The target is an RNase III domain-containing protein from Xylariales: MIQNPISPPPELPMMDKATKLEAAQQAIGYRFNDPHLLWEALQASGSGVDSIDGRTVAEGNKQLALVGDKVLALHLALIGREQGERVEQINDRISARSRNARLQEICDGSGLTACIQNNPSQGGVVQPRTKTAAVEAVVAAAHCDGGMQAAETVMRNLGIV

The starting binder is a nanobody, numbered sequentially along its chain: EVQLLESGGGLVQAGDSLRLSCAASGRTDSIWAMGWFRQAPGKEREFVAAIQRFGGLTYYADSVKGRFTISRDNAKNTVYLQMNSLKPEDTAIYYCAARKVFDFLLLYGTDGVDYWGQGTQVTVSS

The two are predicted to dock like this:
């Protein structure tokens, strides 16, 4: 399967939706059954996309990001528990791995930043909070698409867990 | 600020195996992907293989798929290229490459490479 040798894609126009979806799936190492979930996760607030597959997304990916924040915490807590950590250590693990600055580094390093459908008024600059939200939202989208195993796969591939 | 040190090159016969190593030092926490390019005489430097920092995601050029395996040891900040069933056309200088950013669309080109090693010669005789 899945650790594909890669050939360059055919020459494509600038990062359109299809290109963003493919690059994002390669960045996170998970292929979506419902790509609408991934497309929602890539929406910055103010991107100009108001509806995806009948769902209102006027705030961009913020709802998914909220879900993702909880999914991250759940997986990190389970890992800490399995390793026999005390509650304080588990909380420290969650804080360290889900810290905004860390998630922003992950977004940039993984290449996910280039896949974000950004607010056109930002002049091509993806704001730090948009990066944080995108990482959380793709984890949430994976969870909605393939459950806890899919979320864990994405988190592991992004170095969150 | 990142230095890459390759080792393991040499002269071998067709059908033999070699294992290349690349140790990274310096600010390695900024590296998101490492990999290998190669340059045969008279040709341009071409992508061979890459591995992302986390999760073990690996990528290979079609010409080496099934014969070469890239792996990493995060504790040593070292990436390995196991080259099996070597052919004379694998003869090249092999360069370790490191990227601060993984970008799937730039993976095959050199434009996204932030750091290069000095290269190690692999020669495969008939």
């Amino acid at each position: 399967m899945i650790q594909n040798p890669i050939s360059p894609p055919p020459e494509l126009p600038m990062m359109d939706k299809a290109t963003k979806l493919e690059a994002a799936q390669q960045a996170i190492g998970y292929r979506f059954n419902d790509p609408h979930l991934l497309w929602e996760a890539l929406q910055a607030s103010g991107s100009g996309v108001d509806s995806i597959d009948g769902r209102t997304v006027a705030e961009g990916n913020k709802q998914l990001a909220l879900v993702g924040d909880k999914v991250l915490a759940l997986h990190l807590a389970l890992i800490g528990r399995e390793q026999g950590e005390r509650v304080e250590q588990i909380n420290d693990r969650i804080s360290a791995r889900s810290r905004n600055a860390r998630l922003q580094e992950i977004c940039d390093g993984s290449g996910l930043t280039a896949c974000i459908q950004n607010n056109p008024s930002q002049g091509g600059v993806v704001q730090p909070r948009t990066k944080t939200a995108a990482v959380e939202a793709v984890v949430a989208a994976a969870h909605c698409d393939g459950g806890m195993q899919a979320a864990e796969t994405v988190m592991r591939n992004l170095g969150i867990v | 600020e990142v230095q890459l040190l390759e080792s393991g090159g040499g002269l071998v016969q067709a059908g033999d195996s070699l294992r290349l190593s690349c140790a990274a030092s310096g600010r390695t926490d900024s590296i998101w992907a490492m990999g290998w390019f190669r340059q045969a005489p008279g040709k341009e430097r071409e992508f061979v293989a890459a591995i992302q920092r986390f999760g073990g995601l690996t990528y290979y050029a079609d010409s080496v798929k099934g014969r070469f395996t890239i792996s990493r040891d995060n504790a040593k900040n070292t990436v390995y290229l196991q080259m099996n069933s070597l052919k004379p056309e694998d003869t090249a200088i092999y360069y370790c490459a490191a990227r601060k950013v993984f970008d799937f669309l730039l993976l095959y080109g050199t434009d996204g490479v932030d750091y290069w090693g000095q290269g190690t010669q692999v020669t495969v005789s008939s």

All structures here are modelled, and every effect on binding is predicted from them rather than measured.

## Round 1

What happens to the starting nanobody, our first reference, with F to Y at position 54, Y to F at 59 and L to F at 107? In CDR2, F54 rests on target L158 and G159, and Y59 hydrogen-bonds to the target's Q26 backbone. In CDR3, L107 has no stable contact.

The variant scores far below the reference and cannot be placed confidently on the target. Losing the Y59 hydroxyl may contribute.

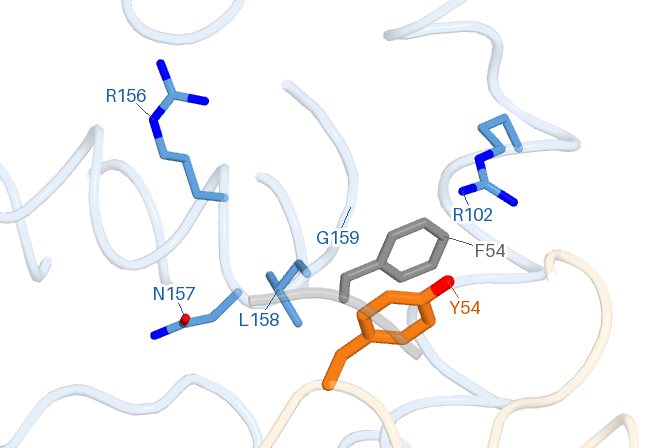
F (gray) to Y (orange) at position 54, near target L158 and G159 (blue). Only one of the repeated predictions is pictured each time, with dashes for its possible hydrogen bonds; only those that persist from model to model count as bonds in the text.

## Round 2

What about W to S at position 32, T to S at 58 and Y to R at 59? W32, in CDR1, lies against target I106, G109 and S110, while T58 grazes target Q3 and N4, and Y59 bonds to target Q26.

Binding is predicted to be far weaker, and no reliable pose emerges. Serine probably cannot cover the helical surface that tryptophan does, though the effects are entangled.

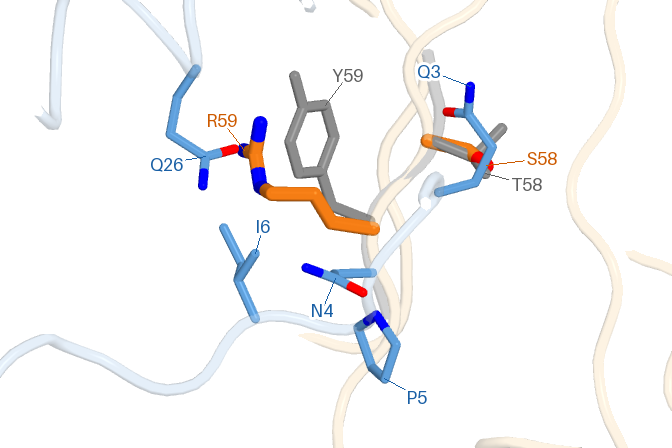
Y to R at position 59 and T to S at 58, overlaid on the reference pose near target Q3, N4 and Q26.

## Round 3

How does the binder take L to V at position 57, T to I at 58 and Y to L at 108? L57 meets target G29 and N157, and T58 brushes target Q3 and N4. Y108 lies along target I6, S7 and P8, bonding to the S7 backbone.

It scores far below the reference, with no dependable placement. Shortening L57 or removing the Y108 ring could be responsible.

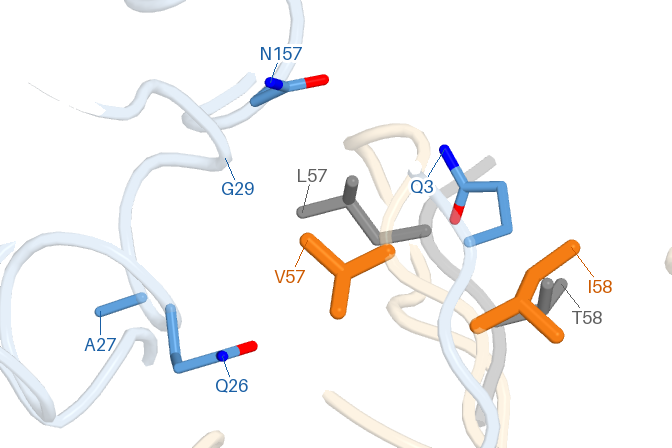
L to V at position 57 and T to I at 58, overlaid on the reference pose near target G29 and N157.

## Round 4

What follows from G to D at position 56, Y to I at 108 and G to E at 112? Only Y108 has steady contacts, with target I6 through P8.

The changes are predicted to impair binding severely, leaving the pose uncertain. Replacing glycines may strain the loops, and isoleucine may substitute poorly for a flat ring.

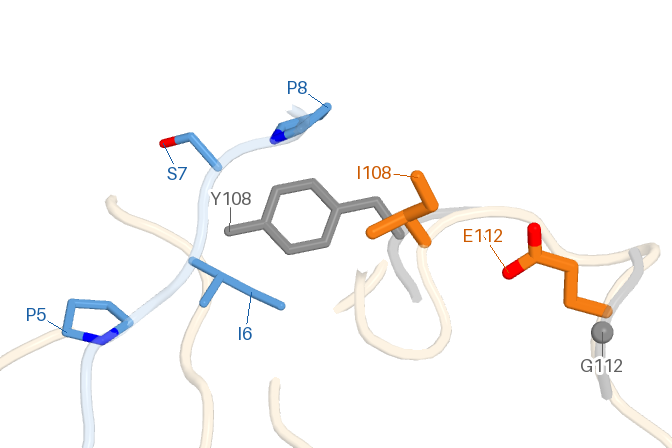
Y to I at position 108 and G to E at 112, overlaid on the reference pose near target P5 through P8.

## Round 5

And G to A at position 56, L to G at 57 and L to I at 105? G56 has no regular partner, L57 touches target G29 and N157, and L105 touches target T19.

This scores far below the reference and yields no convincing pose. Stripping away the L57 side chain is one plausible cause.

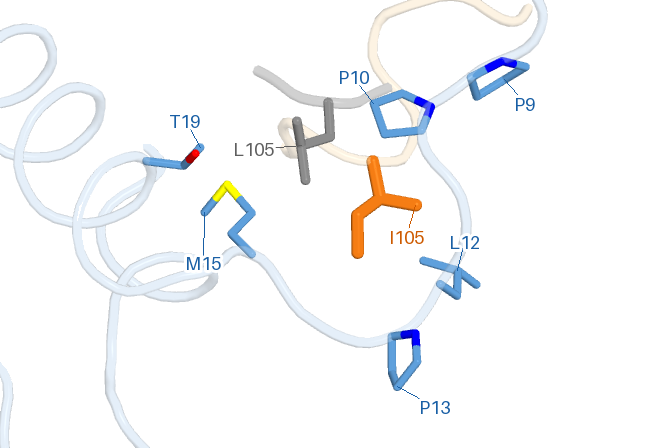
L to I at position 105, near target M15 and T19.

## Round 6

What would you expect from R to W at position 99, D to F at 103 and G to N at 112? None of these CDR3 residues contacts the target consistently.

The variant is predicted to bind more tightly and becomes the reference. The pose shifts, and F103 nestles among target L12, M15, A23, G111 and A114, while W99 and N112 find no steady partner. Binder F102 loses its packing on target A27 and S110 and its backbone bond to target G111. Filling a nonpolar patch with a ring likely helps, although that change is not tested alone.

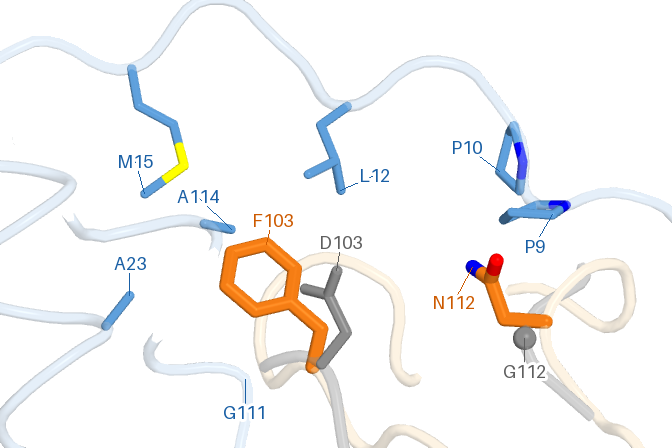
D to F at position 103 and G to N at 112, with the old binder overlaid on the new pose, near target L12, M15 and A114.

## Round 7

What does W to A at position 32 do alone? The tryptophan now covers target I106, G109, S110 and L158.

Predicted binding is far weaker, with no trustworthy pose. A methyl group presumably cannot replace a broad ring lying over the flat spot that glycine leaves on a helix.

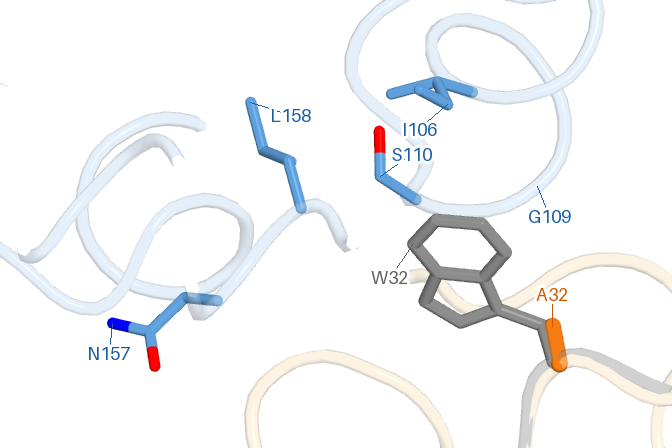
W to A at position 32, overlaid on the reference pose near target I106, G109 and S110.

## Round 8

Where do L to T at position 105, D to M at 111 and Y to I at 115 lead? L105 skims target M15 and T19, D111 skims target P10, and Y115 has no lasting contact.

The design scores far below the reference. The binder shifts, T105 and I115 lack steady contacts, M111 only brushes target P10, and F103 leaves target A23. Polar threonine may suit this greasy area poorly.

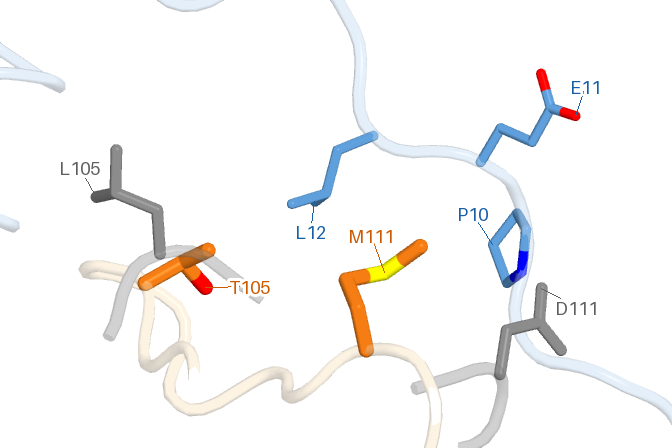
D to M at position 111 and L to T at 105, with the old binder overlaid on the new pose, near target P10 and L12.

## Round 9

How about Q to R at position 52? This CDR2 glutamine lightly touches target Q26, A27 and N157.

The change is predicted to improve binding greatly and joins the reference. R52 hydrogen-bonds to the backbones of all three, probably because its length and multiple donors let it bridge carbonyls from two helices. Binder F102 regains its bond to target G111, while L57 leaves target G29 and Y59 loses its bond to target Q26.

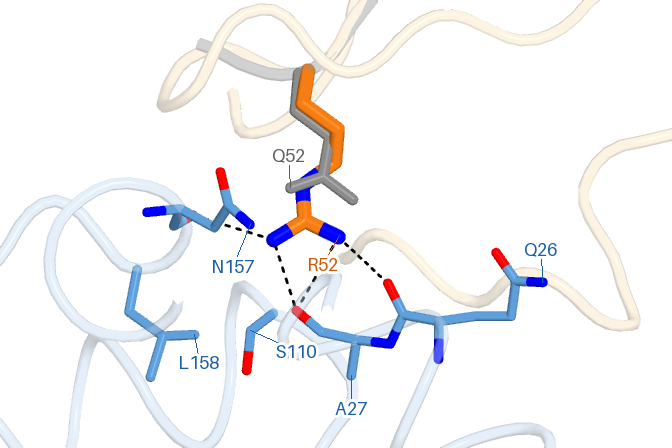
Q to R at position 52, with target Q26, A27 and N157.

## Round 10

What comes of Y to R at position 59, F to Y at 102 and L to F at 105? Y59 grazes target Q26, F102 makes backbone bonds with target G109 and G111, and L105 grazes target M15 and T19.

The variant scores below the reference. R59 bonds to target Q26, F105 presses on target M15 and T19, and F104 gains target E22 and A23. Y102, however, keeps only the G109 bond, a loss that may outweigh those additions.

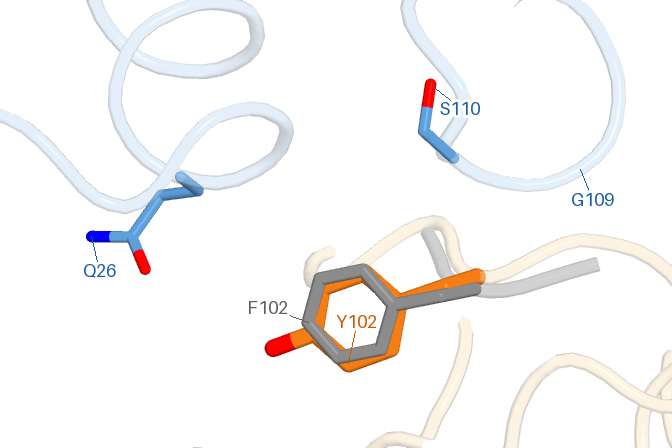
F to Y at position 102, near target G109 and S110.

## Round 11

What is the effect of D to G at position 111? The aspartate just reaches target P10.

It scores about level with the reference, which stays. The glycine just reaches target P8, suggesting that this side chain contributes little.

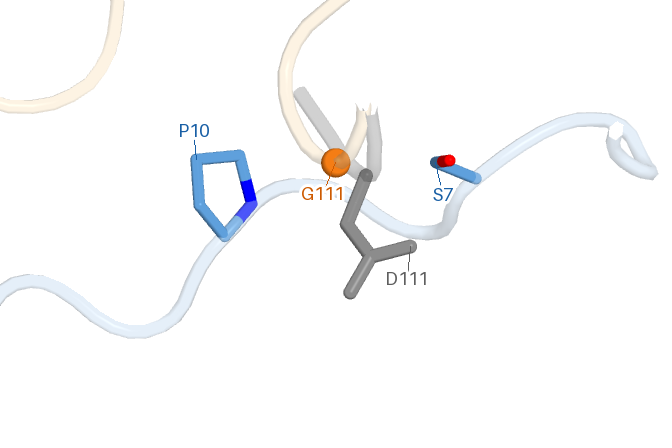
D to G at position 111, near target S7 and P10.

## Round 12

What if D to G at position 111 comes with L to V at 105 and L to Y at 106? L106 leans on target L12, while D111 brushes target P10, and L105 target M15 and T19.

This combination is predicted to bind more weakly. V105 makes a backbone bond with target I6, and Y106 also settles there. The new glycine has no steady contact, and F103 loses target A23. Drawing the loop toward I6 may loosen its fit in the nonpolar patch.

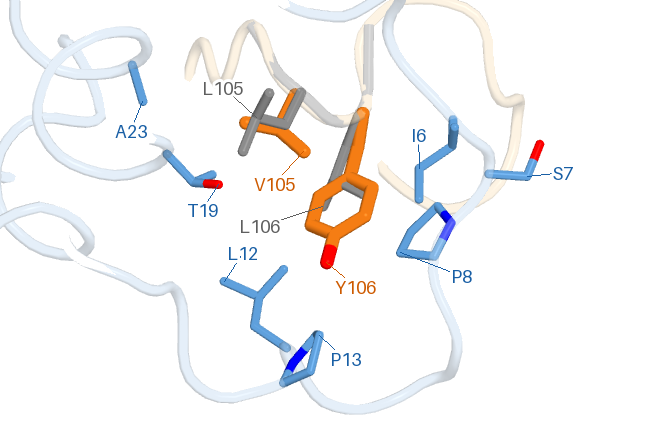
L to V at position 105 and L to Y at 106, near target I6 and L12.

## Round 13

How do F to Y at position 54, F to L at 102 and L to F at 105 fare? F54 sits on target L158 and G159, F102 bonds to target G109 and G111, and L105 skims target M15 and T19.

They score below the reference. Y54 keeps its packing and adds a bond to target R102, and F105 rests on M15 and T19, but L102 lacks the G111 bond. Round 10 shares both that loss and F105, so either could be the cause.

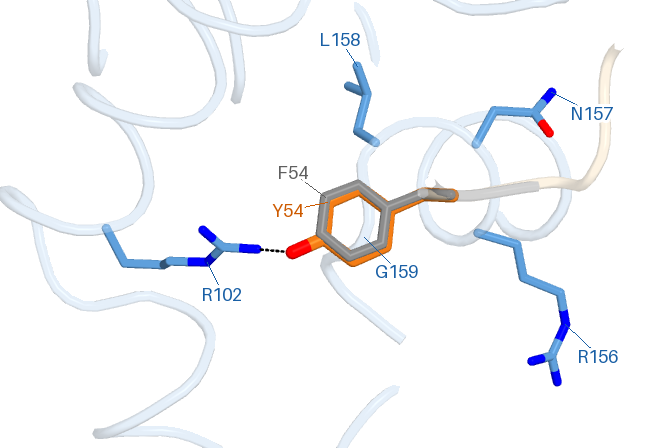
F to Y at position 54, with target R102, L158 and G159.

## Round 14

What do you make of L to M at position 105, Y to F at 108 and D to E at 114? L105 lightly meets target M15 and T19, and the other two have no steady contact in this pose.

The variant scores above the reference and replaces it. M105 fits against target L12, P13 and T19, while F108 and E114 remain unengaged. Flexible, unbranched methionine may follow this surface better, though its share is not isolated.

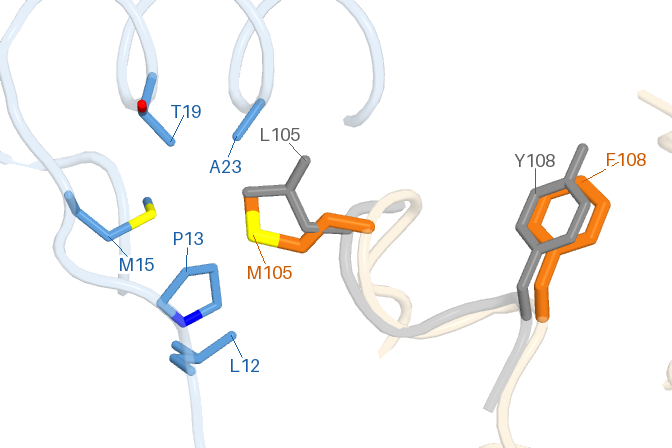
L to M at position 105 and Y to F at 108, with target L12, P13 and T19.

## Round 15

What results from W to I at position 32, F to Q at 54 and L to W at 106? W32 covers target I106, G109, S110 and L158, F54 target L158 and G159, and L106 target P10 and L12.

Binding is predicted to be much weaker, and the pose is unresolved. Removing two neighboring rings is a likely cause, and the new tryptophan may also crowd its site.

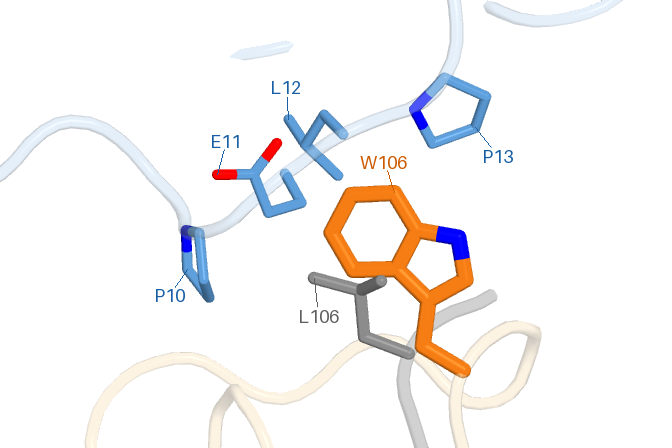
L to W at position 106, overlaid on the reference pose near target P10 and L12.

## Round 16

And F to E at position 54, F to A at 103 and N to I at 112? F54 contacts target L158 and G159, F103 target L12, G111 and A114, and N112 now target P10.

The design scores far below the reference, without a credible pose. Glutamate probably suits the nonpolar contact poorly, and alanine would leave the F103 site mostly empty.

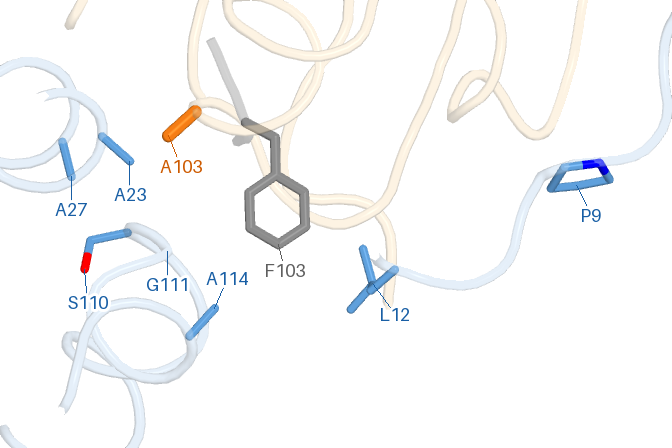
F to A at position 103, near target L12, G111 and A114.

## Round 17

What does W to S at position 32 do by itself? The ring still spans target I106, G109, S110 and L158.

It is predicted to impair binding sharply. S32 retains only G109, and the binder moves: R52 trades target Q26 for S110, and F54 slides from target L158 and G159 to E105. Tryptophan thus appears to hold its neighbors in position.

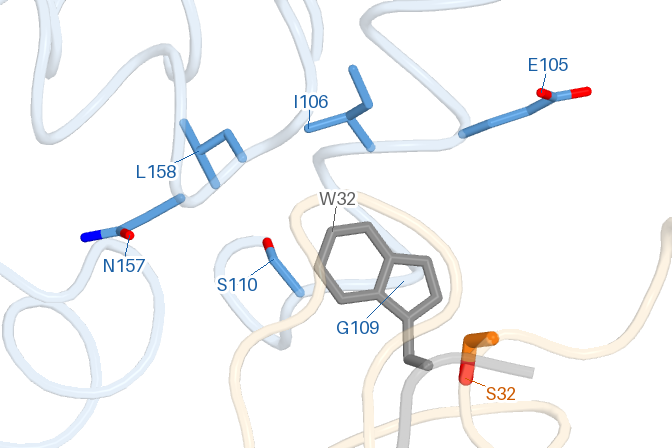
W to S at position 32, near target I106, G109 and L158.

## Round 18

What happens with L to R at position 57? The leucine rests against target N157.

The variant scores far below the reference. In a shifted pose, R57 only grazes target G29 and N157, F54 picks up N157, and M105 loses target P13. A long, charged side chain may fit poorly so near binder R52.

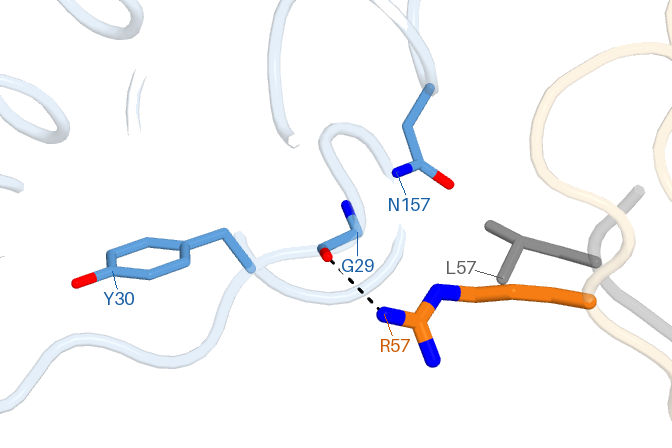
L to R at position 57, near target G29 and N157.

## What the predictions favor

The best design comes from round 14 and scores far above the start, with a confidently modelled interface: EVQLLESGGGLVQAGDSLRLSCAASGRTDSIWAMGWFRQAPGKEREFVAAIRRFGGLTYYADSVKGRFTISRDNAKNTVYLQMNSLKPEDTAIYYCAAWKVFFFMLLFGTDNVEYWGQGTQVTVSS

It carries R52, W99, F103, M105, F108, N112 and E114.

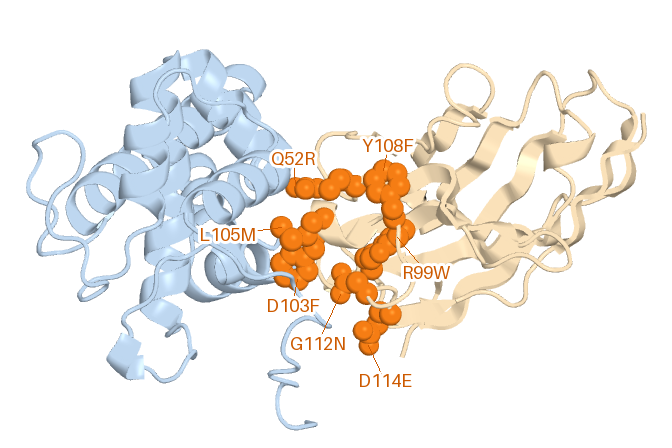
The final complex, with the target pale blue, the binder pale orange and changed side chains as orange spheres.

The predictions favor nonpolar packing combined with hydrogen bonds to the target's backbone. Single changes give the clearest support to three binder residues: a broad tryptophan at 32 over the target's G109 helix, an arginine at 52 bridging target Q26, A27 and N157, and leucine rather than arginine at 57.

Grouped changes suggest, less firmly, phenylalanine at 54 against target L158 and G159, and hydrophobic F103, M105 and L106 around target L12. Binder F102 adds a backbone bond to target G109, while F104 and N112 rest on target Q26 and P10, respectively.

The predictions argue against small residues at 32 and, more tentatively, against shrinking 103, placing a polar group at 54, replacing F102, or putting rings at 105 and 106. Extra contacts alone do not ensure tighter predicted binding, especially when existing ones are lost.